Designing an antibody against a streptococcal XRE family regulator

An arginine sits in a loop just past two neighbouring phenylalanines at the end of a helix, a charge beside an oily patch. It marks our site on the target, an XRE family transcriptional regulator from Streptococcus.

The target reads: MTKTAPNRIKALRKEAGLTQQALADHLGLNRQAISSWERGVNSLRVDHAEKVGQFFRVSAGYVLGLTMDKTDHGLRKR

The starting binder, an antibody Fv, reads: VH: QVQLVQSGAEVKKPGASVKVSCKASGYTFTSYYMQWVRQAPGQGLEWMGEINPDSGRTEYTENFKDRVTMTRDTSTSTVYMELSSLRSEDTAVYYCARPGPVTGYKSYETVWGQGTLVTVSS VL: DIQMTQSPSSLSASVGDRVTITCGASENVYKLLNWYQQKPGKAPKLLIYGASNLEDGVPSRFSGSGSGTDFTLTISSLQPEDFATYYCQNNLPGRITFGQGTKVEIK

The predicted pose of the binder on its target:
Amino acid sequence: MTKTAPNRIKALRKEAGLTQQALADHLGLNRQAISSWERGVNSLRVDHAEKVGQFFRVSAGYVLGLTMDKTDHGLRKR
Amino acid sequence: QVQLVQSGAEVKKPGASVKVSCKASGYTFTSYYMQWVRQAPGQGLEWMGEINPDSGRTEYTENFKDRVTMTRDTSTSTVYMELSSLRSEDTAVYYCARPGPVTGYKSYETVWGQGTLVTVSS
Amino acid sequence: DIQMTQSPSSLSASVGDRVTITCGASENVYKLLNWYQQKPGKAPKLLIYGASNLEDGVPSRFSGSGSGTDFTLTISSLQPEDFATYYCQNNLPGRITFGQGTKVEIK
Repeated sequence: MTKTAPNRIKALRKEAGLTQQALADHLGLNRQAISSWERGVNSLRVDHAEKVGQFFRVSAGYVLGLTMDKTDHGLRKR
Repeated sequence: QVQLVQSGAEVKKPGASVKVSCKASGYTFTSYYMQWVRQAPGQGLEWMGEINPDSGRTEYTENFKDRVTMTRDTSTSTVYMELSSLRSEDTAVYYCARPGPVTGYKSYETVWGQGTLVTVSS
Repeated sequence: DIQMTQSPSSLSASVGDRVTITCGASENVYKLLNWYQQKPGKAPKLLIYGASNLEDGVPSRFSGSGSGTDFTLTISSLQPEDFATYYCQNNLPGRITFGQGTKVEIK
């Protein structure tokens, strides 16, 4: 089995002080989905990344690990 | 500079509706959530809800979910909050705010509008 | 709704004093707790996010601590510009509420 690319769910969850179960409950998902995304066992789809991003007020791209900027795809501040 | 400019003060009668606007400038409007918070005279802050301007998805607090509607116009970078079935206890200053990220390290600042006084009187 | 209870409701202090304000949540809000400062006629200003992280431009005399249900804002040495009302806010999405506020006045 090939692991998928890293995402930022674990970092965001731990920074907020949530368990995997607590995050799953708030998102209306099961804990095993959170666990599999954090371990890289299953791909994180864009729609789930958007759900996670809405919770943490960061872009789906940031959640997916596609950008270092917490906004969608670029630095905002000038 | 990042700026949130709100529409002017309004006087309304009970049972009416009010629609307050919040125009954003100085940043990519669709990249950041927008919240609404109100403050009755001499009282504390009350969170009303938020909108994702990219998707248009909203979250409202239980107290307001049946009376509040938040929308946005991406072509004018403007968020709207409409409160219906107004009562005298809805008299308050209404603020829009761009919140920061929920967690962790800093990446962008919070910003508040100047506030809009809505007075509901018979 | 999650009740956020601040203590004290008001206090009088002198410049240089150490000021401590507490915030209790009726349910676990994890580390999702913000602190705001508000001066009369002004919009609130975020001081602390995520329980303990200082917002950019906020002086280091402000600090926050706690997780779960018990949180503390500390001003290590009160300055004249710190006389204001302070609010805690649980930042749990879908359940966001503010505390009733703590007014800090000059003695």

Every structure and outcome here is computed, with no experimental confirmation. Numbering runs sequentially along each chain. Binder residues are marked heavy or light, and all others are the target's. Each step mutates the parent, the best design so far.

Were the binder to carry light L32W, how would it fare against the parent? Far worse, by prediction. This CDR-L1 leucine rests against target A16, and with tryptophan the complex cannot be placed reliably. The double ring is probably too bulky for the space.

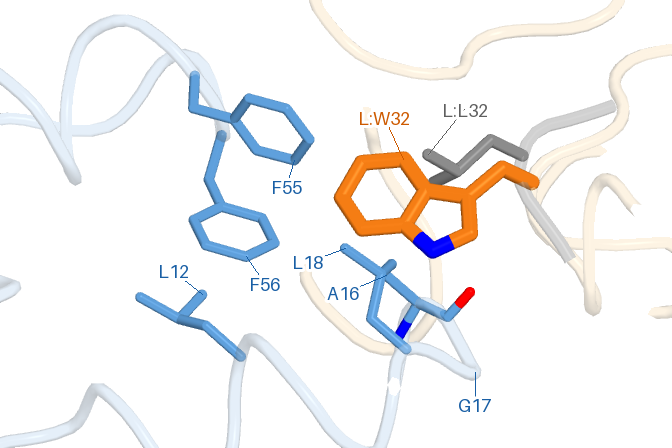
Light L32W is laid onto the parent's pose near target A16 and F55, with the old side chain gray, the new orange and target residues blue. Here and below, any dashes link polar atoms that lie close in one sampled model; the text goes by what most predictions agree on, which may be fewer bonds.

Does heavy Y105L make the association less stable? No, predicted stability is about the same, so the parent stays. The CDR-H3 tyrosine lies against K70 and hydrogen-bonds to it through its backbone, whereas leucine only grazes E15 and Y62. That hold on K70 seems dispensable.

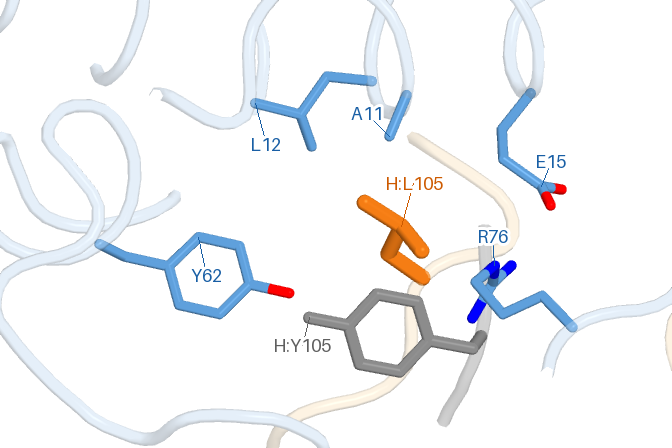
Heavy Y105L appears near target E15 and Y62, with the parent laid onto the new pose.

Does heavy Y33H/Y108D leave the target bound more firmly? No, about as firmly in the model, and neither mutation is kept. Histidine in CDR-H1 retains Q54 but loses the arginine, R57. Aspartate in CDR-H3 gives up a hydrogen bond to the R57 backbone and hardly reaches T71. Apparently neither tyrosine is essential here.

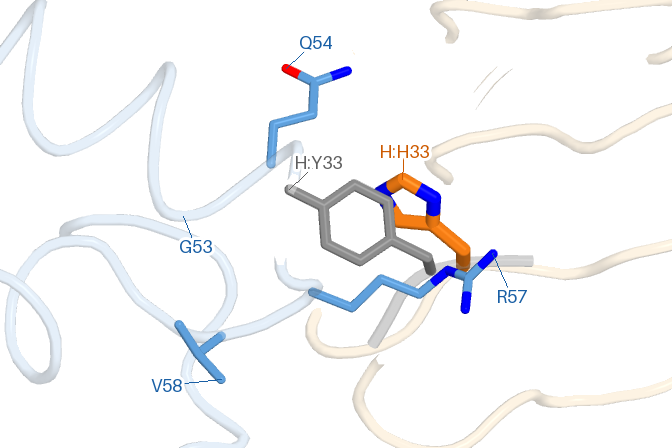
Heavy Y33H is shown with target Q54 and R57.

Is heavy Y27L/S31D/Y108I bad news for binding? The prediction is neither good nor bad, and the parent stands. In CDR-H1, heavy position 27 has no lasting contact either way, while the aspartate trades a brush with T71 and D72 for contact with H73. The isoleucine lets go of R57 and T71. Gain and loss may cancel, or both may be small.

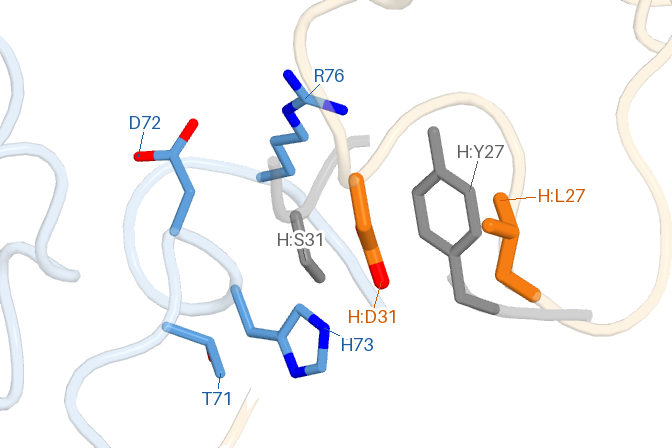
Heavy S31D and Y27L are shown with target T71, D72 and H73.

Does heavy Y32H with light Y30F raise, lower or preserve binding? It raises predicted binding, and this becomes the parent. In CDR-H1, tyrosine leaned on T71, and histidine now hydrogen-bonds to that residue's backbone. The light phenylalanine covers G17, L18 and A22 as tyrosine did. The new bond is a plausible cause, but the pair is not tested apart.

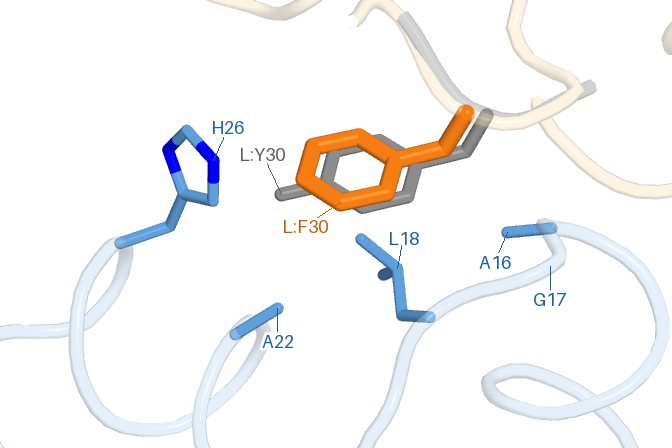
Light Y30F is shown with target G17, L18 and A22.

Imagine the parent with heavy V102I and light F30Y/L32I: how would its affinity compare? Predicted affinity is higher, and all three carry forward. The CDR-H3 isoleucine keeps valine's contacts with F56 and R57, including the backbone bond to F56, and adds F55. Light I32 also reaches F55 while holding A16, and the restored tyrosine extends to H26. Elsewhere, heavy S107 and Y108 gain contacts with K70. Enclosing the F55 ring in branched hydrocarbon probably helps, though no single mutation can take the credit.

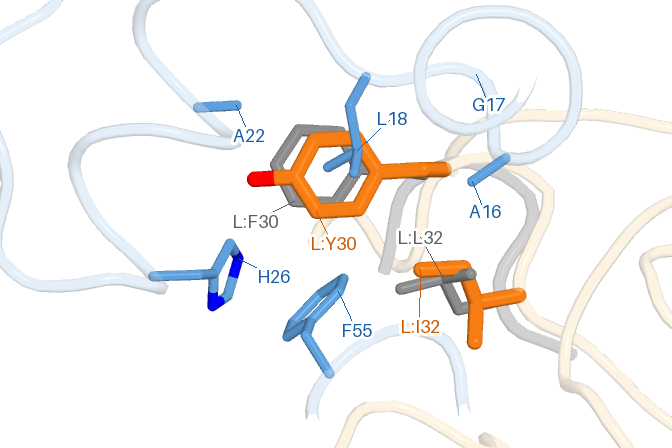
Light F30Y/L32I is shown with target A16, H26 and F55.

How would a binder carrying heavy Y108R and light Y30F/P93N fare? Likely far worse than the parent. No dependable arrangement emerges, so contacts cannot tell us why. Arginine might be repelled by K70, which the heavy tyrosine touches, and asparagine puts a polar group where the CDR-L3 proline meets F55. Light Y30F has already appeared in an improved design.

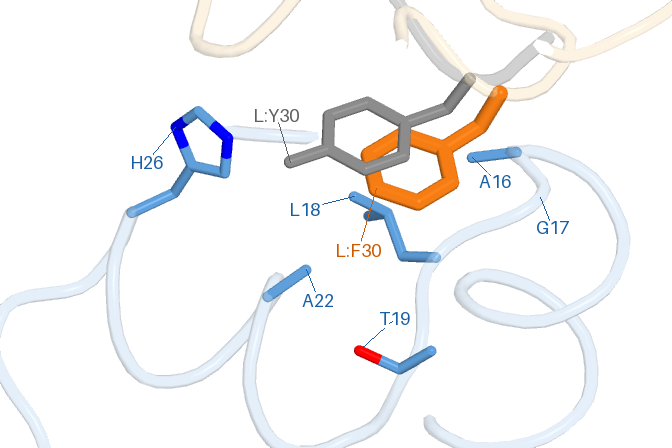
Light Y30F is laid onto the parent's pose beside target L18, A22 and H26.

Does heavy Y108Q with light P93V/I96D destabilize the association? Yes, the modelled complex is much less stable. The binder shifts, and glutamine loses R57, K70 and T71, merely skimming V58. Valine touches Q54 and R57 as well as F55. Light D96, where isoleucine scarcely met R57, forms a salt bridge with it, as does heavy E50. But heavy I102 leaves F55, heavy Y33 leaves L75, its partner in this parent, and heavy Y105 loses its bond to K70. The salt bridges evidently do not repay the disruption.

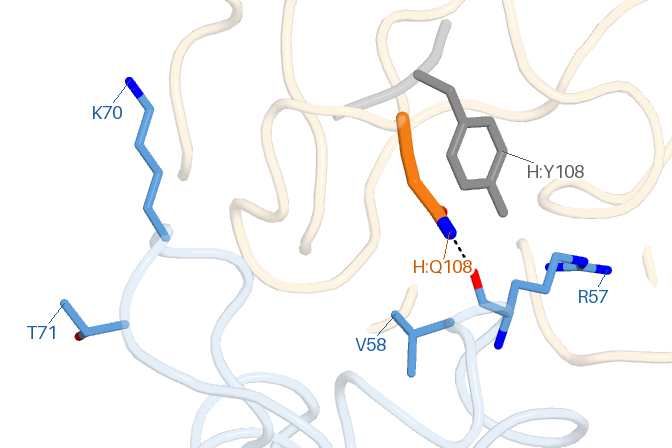
Heavy Y108Q is shown with target R57, V58, K70 and T71.

Is the target held more firmly with light I32T? No, far less firmly, the prediction says. Threonine loses F55 and only brushes A16. Heavy I102 also slips off F55 and heavy Y33 off L75, although heavy E50 gains a salt bridge to R57. Recall the tryptophan: this spot seems to need a medium-sized, nonpolar side chain.

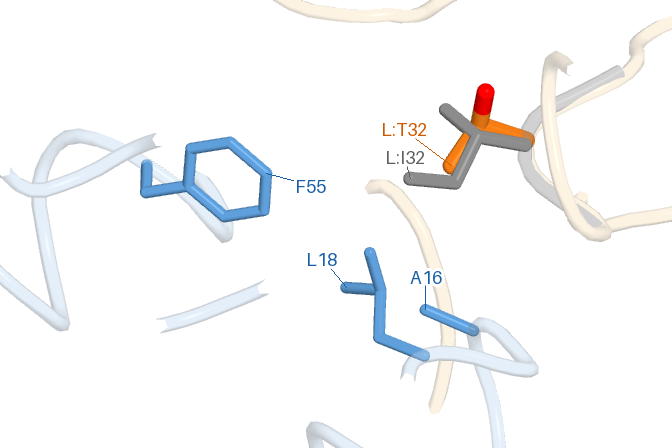
Light I32T is shown with target A16, L18 and F55.

May I ask whether heavy Y33W/P99D with light K31M is bad news? Yes, very bad for predicted binding. In the parent these positions touch L75, R57, and A16 with G17, respectively. The variant has no trustworthy placement, leaving the cause open, though replacing the proline could loosen CDR-H3.

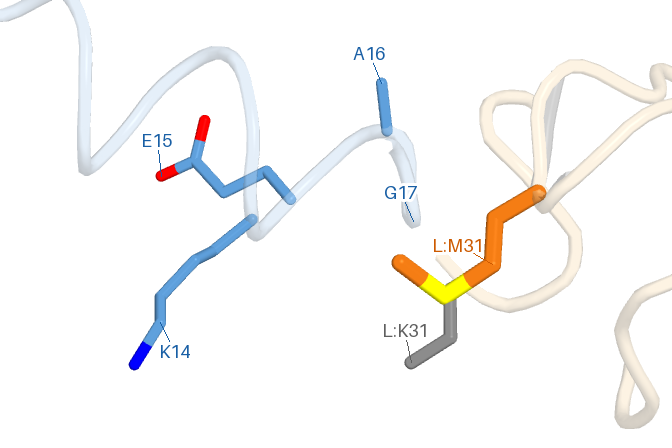
Light K31M is laid onto the parent's pose near target E15, A16 and G17.

What does heavy S31G/Y33F with light Y30L do to binding? It lowers predicted binding sharply. The parent's heavy serine meets D72, its heavy tyrosine meets L75, and its light tyrosine spans G17, L18, A22 and H26. Leucine may cover that surface less well than a ring, but the variant's geometry is too uncertain to assign blame.

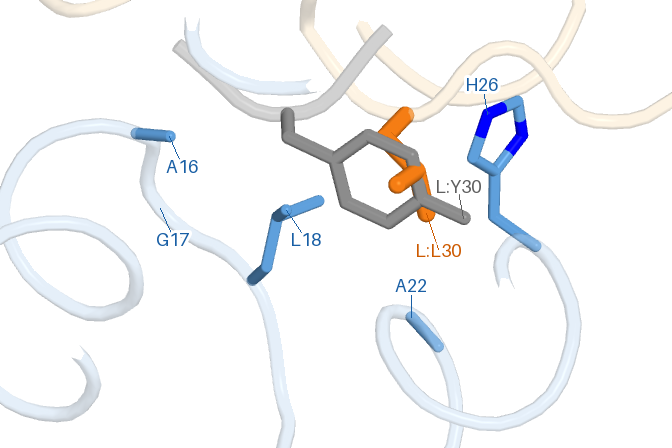
Light Y30L is shown with target G17, L18, A22 and H26.

Suppose only light K31A separates a binder from the parent: how does affinity compare? It is expected to be lower. Alanine keeps the backbone hydrogen bond and contact with A16 but loses G17. Lysine's length probably helps, and its charge may suit nearby E15, although no salt bridge is seen.

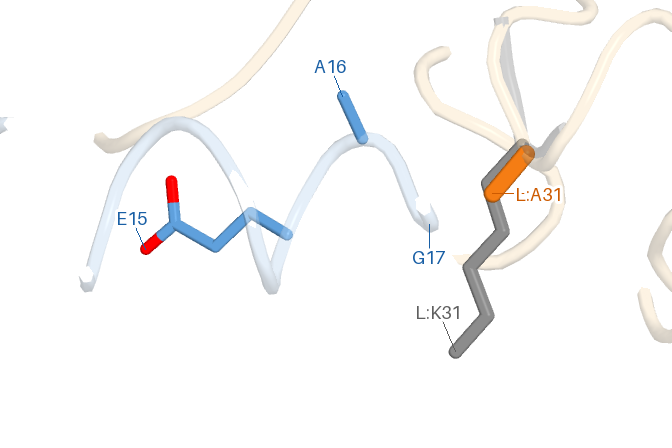
Light K31A is shown with target E15, A16 and G17.

Were the binder to carry heavy Y33H/R57F, how would it do? Likely on par with the parent, which stays. Histidine touches L75 as tyrosine did. In CDR-H2, the binder's own arginine has no regular partner, and the phenylalanine replacing it reaches K77 without evident benefit.

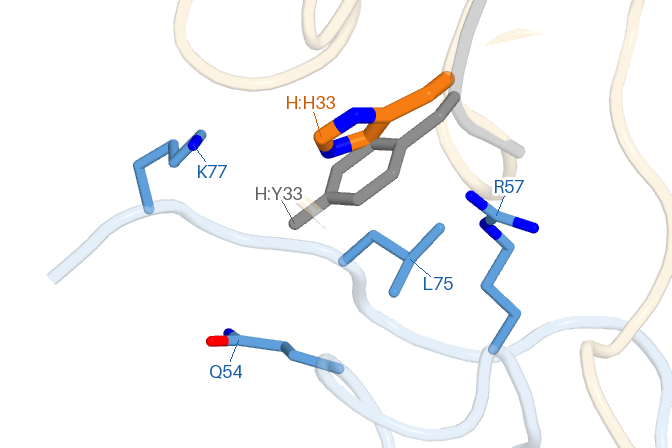
Heavy Y33H is shown with target Q54, R57, L75 and K77.

Does heavy P101R/S107N with light K31Y weaken the association? Yes, greatly, as computed. The parent's proline lightly skirts F56, R57, V58 and K70, its serine bonds to the K70 backbone, and its lysine holds A16 and G17. The variant settles into no convincing position. An arginine near R57 and K70 may be repelled, but any of the three could be responsible.

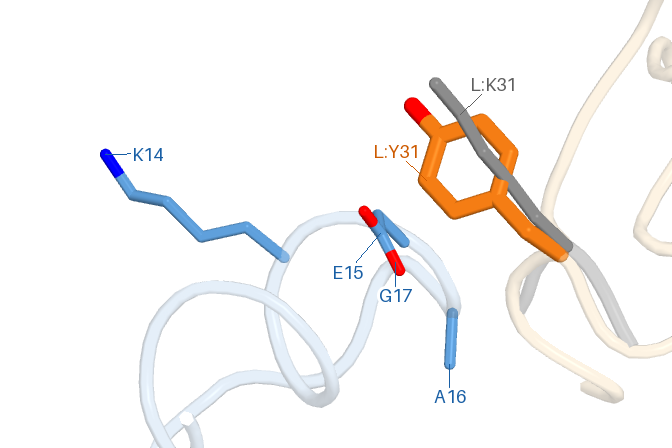
Light K31Y is laid onto the parent's pose near target E15, A16 and G17.

Would light N91T hold the target more firmly? No, less firmly in the prediction. This CDR-L3 asparagine hydrogen-bonds to R57, while threonine does so through its backbone. The amide side chain may simply be a better partner for the arginine.

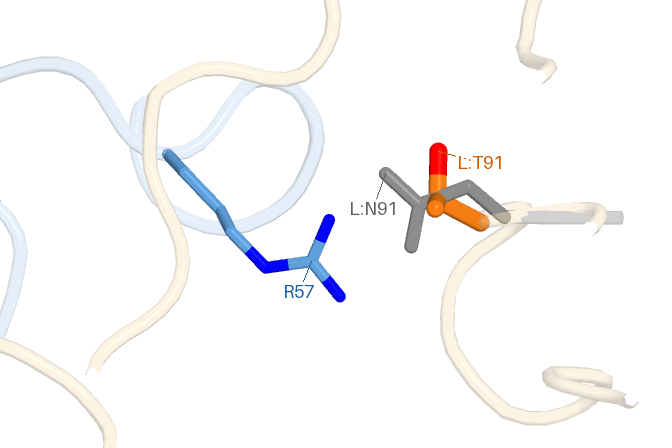
Light N91T is shown with target R57.

Is heavy D54S bad news for binding? No, it is predicted to be good news, and the mutation is kept. The CDR-H2 aspartate hovers at the edge of R76 and K77, whereas serine hydrogen-bonds to the L75 backbone. A small, well-placed hydroxyl seems worth more than a loosely paired charge.

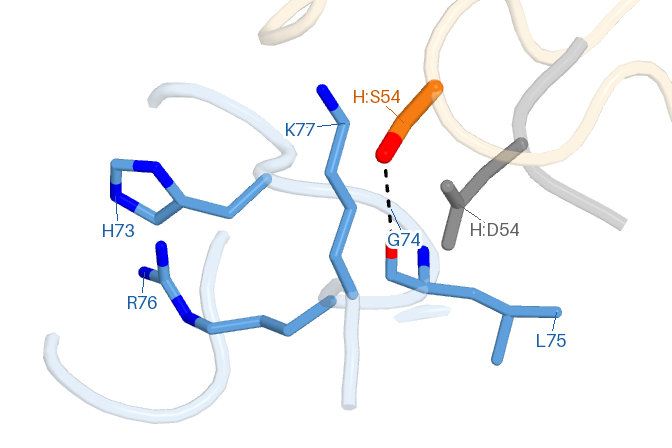
Heavy D54S is shown with target L75, R76 and K77.

That step gives the best design overall, carrying heavy Y32H/D54S/V102I and light L32I. It is predicted to bind far better than the start, with moderate confidence in the modelled interface.

Its sequence reads: VH: QVQLVQSGAEVKKPGASVKVSCKASGYTFTSHYMQWVRQAPGQGLEWMGEINPSSGRTEYTENFKDRVTMTRDTSTSTVYMELSSLRSEDTAVYYCARPGPITGYKSYETVWGQGTLVTVSS VL: DIQMTQSPSSLSASVGDRVTITCGASENVYKILNWYQQKPGKAPKLLIYGASNLEDGVPSRFSGSGSGTDFTLTISSLQPEDFATYYCQNNLPGRITFGQGTKVEIK

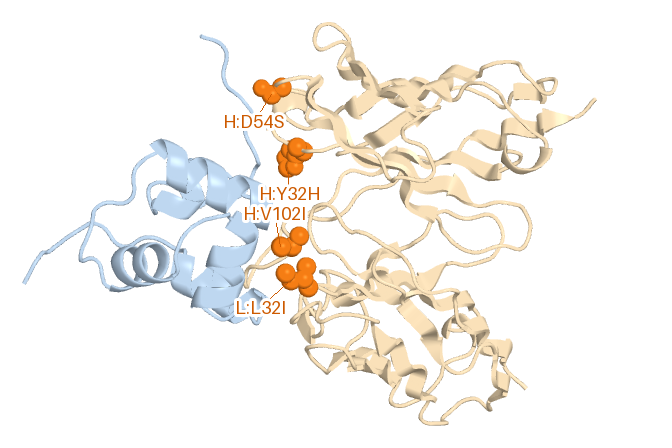
The final complex shows the target in pale blue and the binder in pale orange, with side chains that differ from the start as orange spheres.

So what does this target want? The predictions favor a nonpolar centre, with isoleucines at heavy 102 and light 32 and proline at light 93 around F55, and heavy T103 against F56. They favor an aromatic ring at light 30 over L18 and A22, lysine at light 31 along A16 and G17, and asparagine at light 91 for R57. On the loop from T71 to L75, they favor side chains that hydrogen-bond to the backbone: serine at heavy 54 and, less certainly, histidine at heavy 32. Heavy 33, 105 and 108 tolerate some substitutions.

The predictions discourage a very bulky or small polar residue at light 32 and trimming light 31 to alanine. Replacing the interface prolines also looks risky, though that evidence comes only from combined mutations. Added salt bridges to R57 appear to be a poor trade when the packing around F55 comes apart.